Interviewer: The target is a DUF538 domain-containing protein from Coptis chinensis: MVVITEEMRAKADLCFGDEEGKERSKFLLKEVGLPTGLLPLRDILEYGYMEDTGFVWLKQKNKIEHKFEKIGRQAIYGTEITAYVDKYKIRKLTGVKIKEMLIWVSLNEMSIDNPVDGRIDFKGLAGLYRTYPFSAFDNPEVKIQLKYKLPPKIIDNVEVAEEVK

The starting minibinder is: NKKEILKRVIEVIARVMEMLRAPGDDPEAQEEFHFGWELFENLMENGEGEDEEELAELIEQFEEMEEKLKKKQKQ

Here is the predicted structure of the unmutated complex.
Amino acid sequence: MVVITEEMRAKADLCFGDEEGKERSKFLLKEVGLPTGLLPLRDILEYGYMEDTGFVWLKQKNKIEHKFEKIGRQAIYGTEITAYVDKYKIRKLTGVKIKEMLIWVSLNEMSIDNPVDGRIDFKGLAGLYRTYPFSAFDNPEVKIQLKYKLPPKIIDNVEVAEEVK
Amino acid sequence: NKKEILKRVIEVIARVMEMLRAPGDDPEAQEEFHFGWELFENLMENGEGEDEEELAELIEQFEEMEEKLKKKQKQ
Repeated sequence: MVVITEEMRAKADLCFGDEEGKERSKFLLKEVGLPTGLLPLRDILEYGYMEDTGFVWLKQKNKIEHKFEKIGRQAIYGTEITAYVDKYKIRKLTGVKIKEMLIWVSLNEMSIDNPVDGRIDFKGLAGLYRTYPFSAFDNPEVKIQLKYKLPPKIIDNVEVAEEVK
Repeated sequence: NKKEILKRVIEVIARVMEMLRAPGDDPEAQEEFHFGWELFENLMENGEGEDEEELAELIEQFEEMEEKLKKKQKQ
């Protein structure tokens, strides 16, 4: 387990608080081509990202359990999540477990081999391997805000209504 | 002592898998049956690379499952 030192905090892209933590973590995931709902944390206390190594950490108030409805899987996110992030890949992930056979199995890596395939691969304890659709991990909390599915005028979004009157 | 912990994990998984028996036609039971044996095999091949704490957590979880299965068999 990597210990977050004051020296690391001094060098990192660091922020505190839930709003900024969620914004930066989702931005990082989007920038590397991963689904933005992969880390559905709550009450984020601290986010840090070290651009030179790709190391990221997130601290949240409480351990949470999250269900990814589209794949029927439950995950636990601990109070501290750490990983190294690369294009299309999260490596050496800590603090996340997936439920299989009524047991919790640590998740170590998430990656996309070919981005046009719409799939994301999970690797866990002992090299266990699973593949899921990318769409299963898109931001599920913003159902009404999915601008690609709902007409803007129904959501009272005047920014996109200029085309027709 | 990792080798001893790994042996315990492998043994408890094998005991649980023997208690589950063949799953029949239930797709969820079939998936769980395949997962259990897949984990067993992967630990046999690569388990020494796993952290002792991770292996100990597996032992605890599979021992809990074993006890639940023994309880079911008595009912």

Designer: All structures and binding outcomes here are computed predictions, not measurements.

Interviewer: The first step mutates the binder's glutamate 31 to leucine, glycine 36 to glutamine, asparagine 42 to tyrosine and glutamate 50 to glutamine. What happens?

Designer: It is predicted to bind far worse, with no reliable placement on the target. Glu31 had a salt bridge to target Arg73, while Asn42 and Glu50 hydrogen-bonded to the backbone of target Ala126. No single mutation can be blamed.

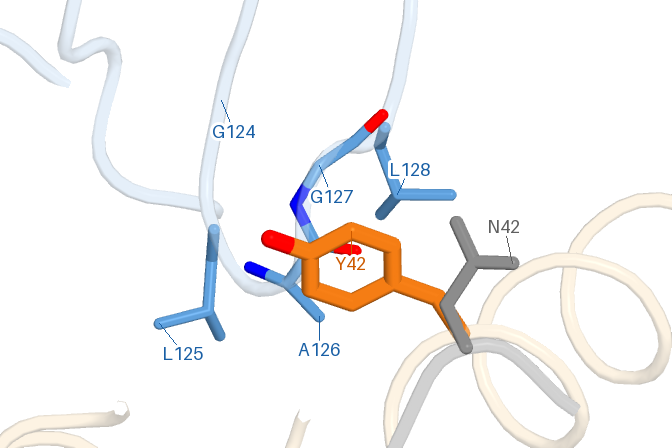
Asparagine 42 to tyrosine, overlaid on the earlier pose near target Ala126, with the old side chain gray, the new orange and target residues blue. Throughout, dashed lines are the polar contacts of just the one model drawn; the discussion ignores those that don't recur across predictions.

Interviewer: What about glutamine 61 to glutamate with phenylalanine 62 to isoleucine?

Designer: That ranks lower. Glu61 keeps the hydrogen bond to the backbone of target Trp104 but leaves target Ile103, and Ile62 no longer reaches target Met101. Thinner hydrophobic packing may be the cost.

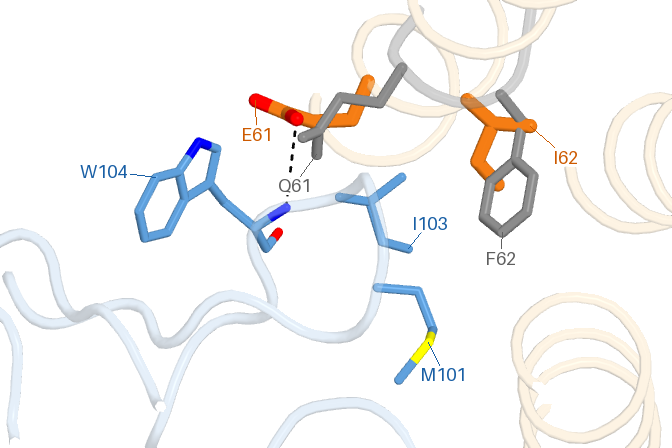
Glutamine 61 to glutamate and phenylalanine 62 to isoleucine, with target Met101, Ile103 and Trp104.

Interviewer: And asparagine 42 to leucine with glycine 49 to glutamate?

Designer: The pair is predicted to bind better and becomes the template. Leu42 lies against target Ala126, Gly127 and Leu128, a largely nonpolar patch, while the binder's Asn46 takes over the backbone hydrogen bond to Ala126. Glu49 makes no lasting contact, so leucine is the likelier contributor, though it isn't tested alone.

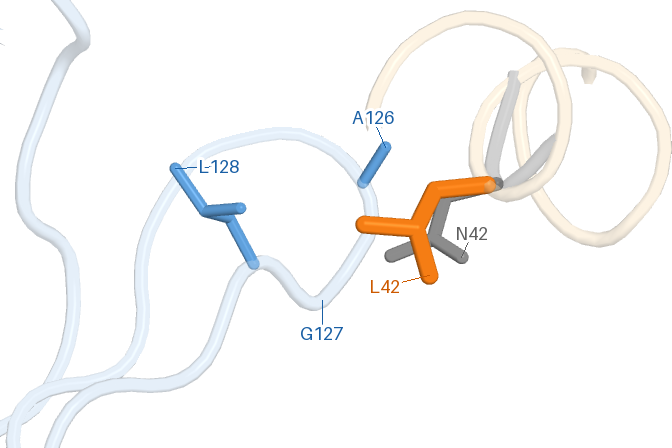
Asparagine 42 to leucine, with target Ala126, Gly127 and Leu128.

Interviewer: How does glutamate 38 to tryptophan fare?

Designer: It ranks about the same, so the template stays. Trp38 keeps touching target Leu128 and adds target Tyr129, but gives up the salt bridge to target Arg130. The binder's Glu31 picks up that arginine, perhaps compensating.

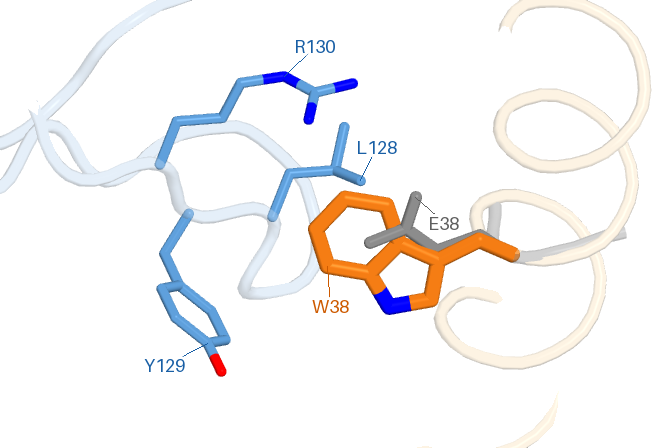
Glutamate 38 to tryptophan, with target Leu128, Tyr129 and Arg130.

Interviewer: Next, glutamate 57 to tyrosine and glutamine 61 to leucine?

Designer: This is expected to be a much weaker binder, and its position is uncertain. Tyrosine cannot form Glu57's salt bridge with target Lys97, and leucine's side chain cannot make Gln61's hydrogen bond to target Trp104. Either loss could matter.

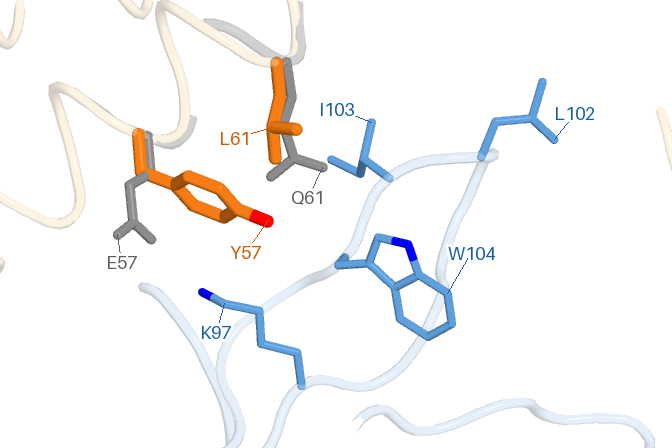
Glutamine 61 to leucine and glutamate 57 to tyrosine, with target Lys97, Ile103 and Trp104.

Interviewer: What do glutamate 38 to proline and leucine 42 to histidine do?

Designer: Together they are predicted to be very harmful, leaving no dependable pose. Proline removes the charge facing target Arg130 and may distort the second helix, while histidine brings polarity to the patch around target Leu128.

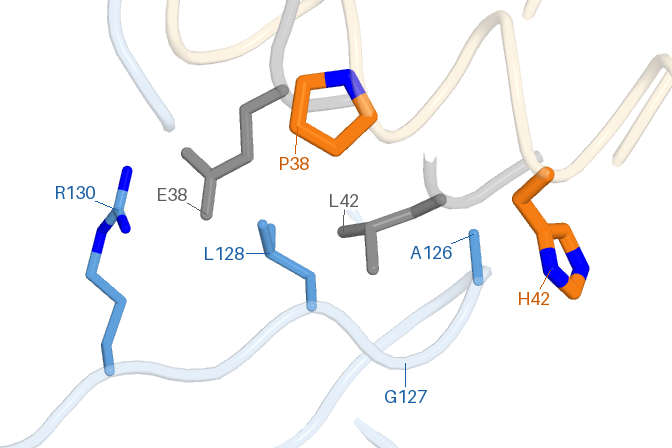
Leucine 42 to histidine and glutamate 38 to proline, with target Ala126, Leu128 and Arg130.

Interviewer: And glutamate 57 to tyrosine alone?

Designer: It ranks higher and is the new template. The ring rests against target Lys97 and Trp104, and the binder's Glu54 now supplies the salt bridge to the lysine. This points to Leu61 as the trouble in the earlier pairing.

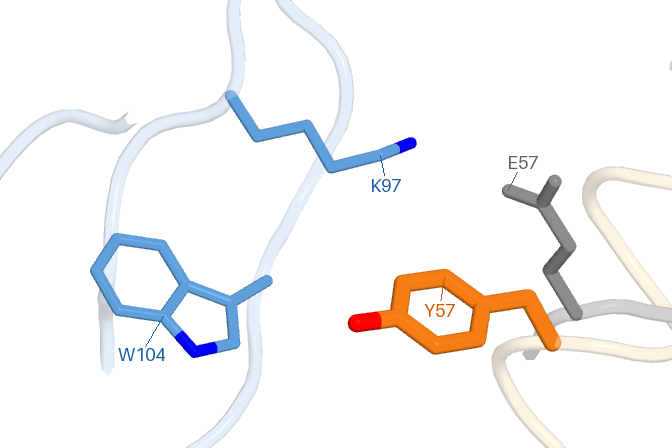
Glutamate 57 to tyrosine, with target Lys97 and Trp104.

Interviewer: What follows from methionine 17 to glutamate and glutamate 31 to glutamine?

Designer: The design is far inferior by the score and has no well-defined pose. Glu31 only grazes target Arg73 in the template, whereas Met17, on the first helix, touches target Met101. A charge in that nonpolar contact is a plausible, unproven cause.

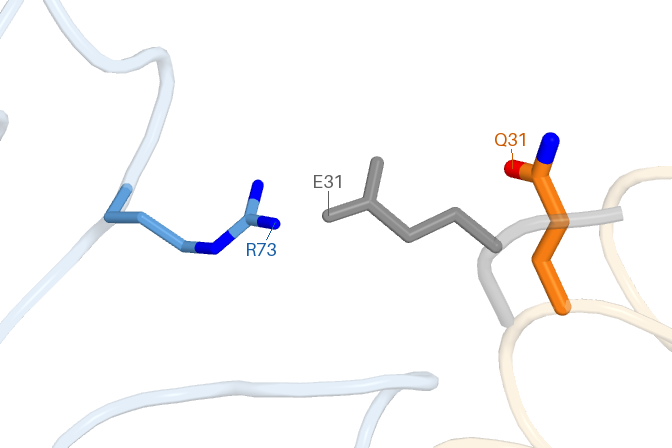
Glutamate 31 to glutamine, overlaid on the earlier pose near target Arg73.

Interviewer: Leucine 58 to phenylalanine?

Designer: Predicted binding is much worse. Phe58 keeps the contact with target Leu125 and adds target Ile103, while the binder's Phe35 loses target Val105. The ring may crowd the interface, but the contacts don't explain so large a drop.

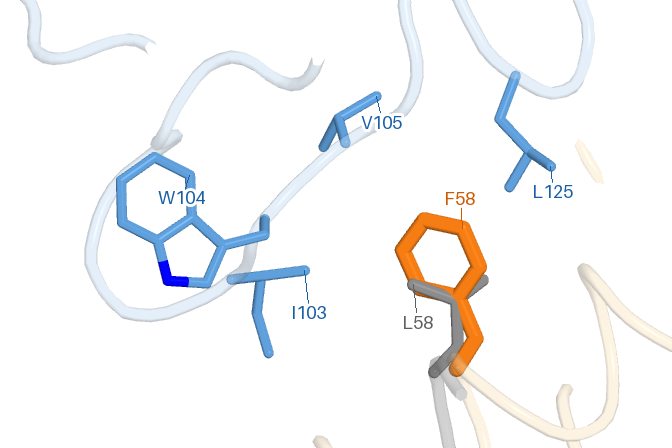
Leucine 58 to phenylalanine, with target Ile103, Val105 and Leu125.

Interviewer: Take leucine 20 to glutamine, glutamate 31 to tyrosine, phenylalanine 35 to histidine and leucine 42 to valine.

Designer: That set ranks far lower. Tyr31 and His35 both hydrogen-bond to target Arg130, but His35 loses the phenylalanine's contacts with target Met101 and Val105, and the shorter Val42 misses target Gly127. Position 20 hardly engages either way. The new polar bonds apparently don't repay the lost packing.

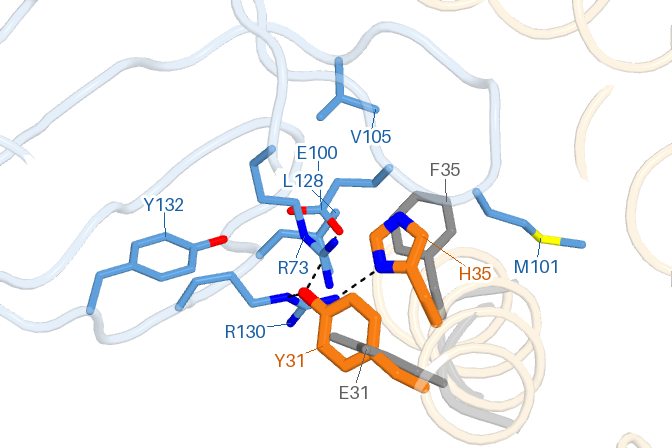
Phenylalanine 35 to histidine and glutamate 31 to tyrosine, with target Arg73, Met101, Val105 and Arg130.

Interviewer: How about leucine 43 to tyrosine?

Designer: A far weaker binder is expected, with no trustworthy placement. Leu43 sits against target Ala126, and there may be too little room beside that loop for a large ring.

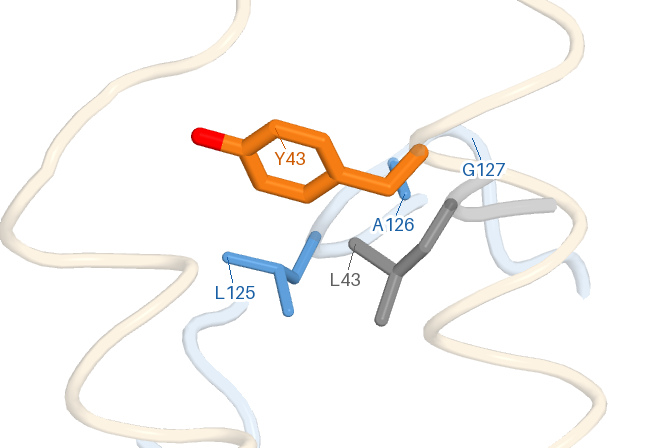
Leucine 43 to tyrosine, overlaid on the earlier pose near target Leu125, Ala126 and Gly127.

Interviewer: And leucine 58 to glutamate with glutamine 61 to methionine?

Designer: They are predicted to bind much worse. Glu58 still meets target Leu125, but sets a charge against a hydrocarbon side chain. Met61 loses both the packing on target Ile103 and Trp104 and the backbone hydrogen bond. Both mutations could contribute.

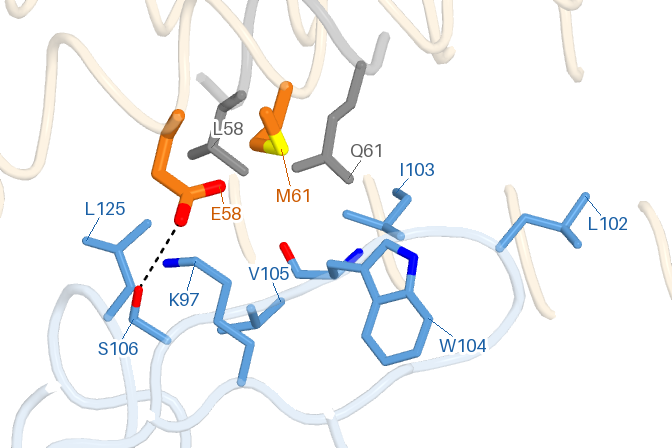
Leucine 58 to glutamate and glutamine 61 to methionine, with target Ile103, Trp104 and Leu125.

Interviewer: What of isoleucine 5 to valine and leucine 39 to methionine?

Designer: This pair is superior by the score and carries forward. Position 5 has no stable target contact. Leu39 only brushed target Leu125, whereas the flexible Met39 settles against target Leu128. That may explain the gain, although a few contacts elsewhere fade, including Leu43's with target Ala126.

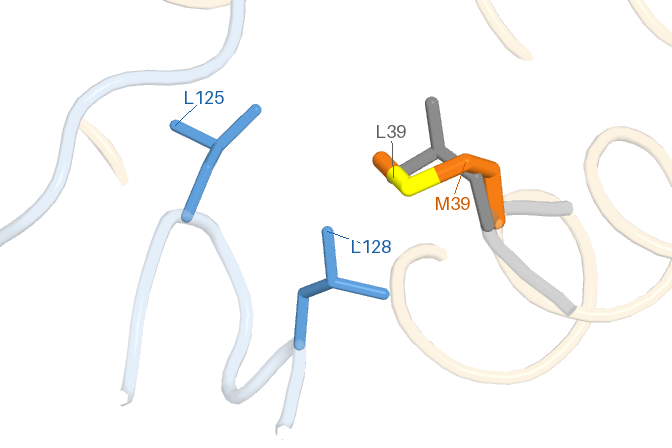
Leucine 39 to methionine, with target Leu125 and Leu128.

Interviewer: Now glutamate 31 to methionine, glutamate 32 to glutamine, glycine 36 to alanine and tyrosine 57 to aspartate?

Designer: The combination is predicted to be helpful and becomes the template. Met31 packs against target Met101, which the glutamate barely reached, and Gln32 keeps its contact there. Ala36 makes no steady contact but may stabilize the helix. Asp57 gives up tyrosine's packing and takes over the salt bridge to target Lys97 from Glu54. The credit can't be divided among them.

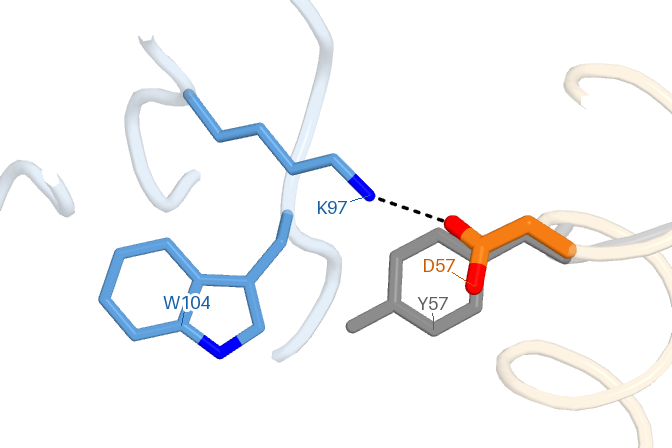
Tyrosine 57 to aspartate, with target Lys97 and Trp104.

Interviewer: What happens with glutamate 50 to aspartate and glutamine 61 to glutamate?

Designer: The design ranks much lower, without a convincing pose. Aspartate may be too short for Glu50's hydrogen bond to target Ala126. Glu61 adds a charge beside target Ile103 and Trp104, and its side chain lacks glutamine's hydrogen-bond donor.

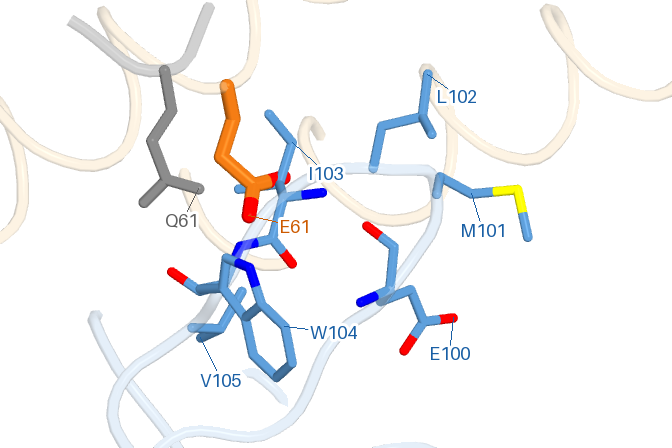
Glutamine 61 to glutamate, overlaid on the earlier pose near target Ile103 and Trp104.

Interviewer: And glutamine 32 to glutamate, glutamate 50 to methionine, glutamate 54 to lysine and phenylalanine 62 to methionine?

Designer: These are predicted to be very harmful, and no clear pose emerges. Glu32 merely restores the starting residue. Met50 cannot reproduce the side-chain bond to target Ala126, Lys54 reverses the charge bonded to target Ser106, and Met62 removes the ring against target Ile103. Their separate effects are unknown.

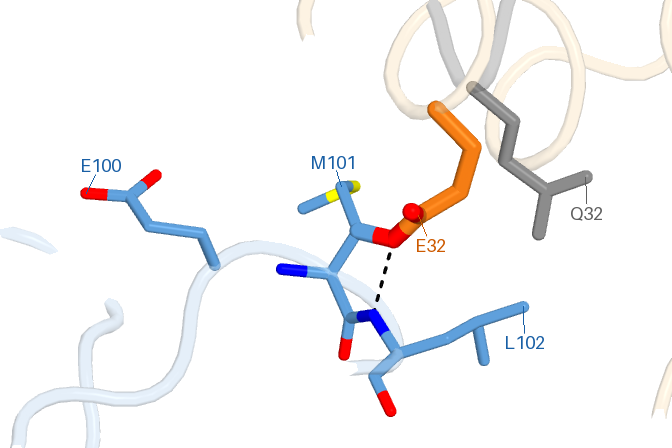
Glutamine 32 to glutamate, with target Glu100, Met101 and Leu102.

Interviewer: Which design is best overall?

Designer: The template carrying Val5, Met31, Gln32, Ala36, Met39, Leu42, Glu49 and Asp57. It is predicted to bind far better than the start, with a confidently modelled interface: NKKEVLKRVIEVIARVMEMLRAPGDDPEAQMQFHFAWEMFELLMENGEEEDEEELADLIEQFEEMEEKLKKKQKQ

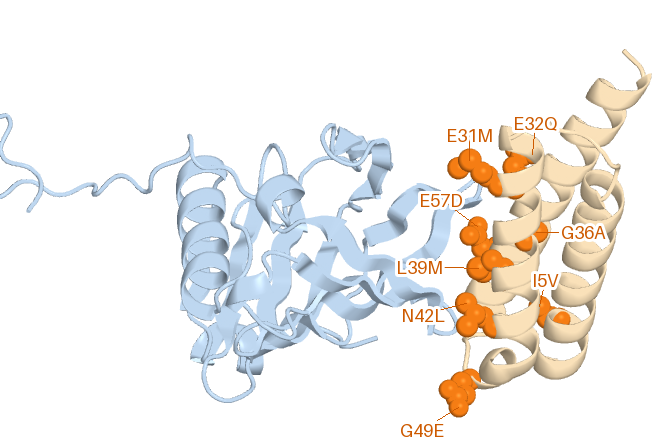
The final complex, with the target pale blue, the binder pale orange and side chains that differ from the start as orange spheres.

Interviewer: What does this target want from a binder?

Designer: The predictions favor nonpolar cover from the second and third helices. Phe35 spans target Met101, Ile103 and Leu128, supported by Met31, Met39 and Phe62. Leucines at 42, 43 and 58 suit the target's stretch from Leu125 to Leu128.

They also favor polar anchors: Gln61 to the backbone of target Trp104, Asn46 and Glu50 to that of target Ala126, and Glu54 to target Ser106. Facing target Lys97, position 57 can be acidic or tyrosine, with an acid pairing with the lysine in either case. Position 38 accepts glutamate or tryptophan.

The predictions argue against aromatic rings at 43 and 58. Every design replacing Glu50 or Gln61, or putting polar residues at 17, 35 or 58, also ranks lower, though those mutations always come with others.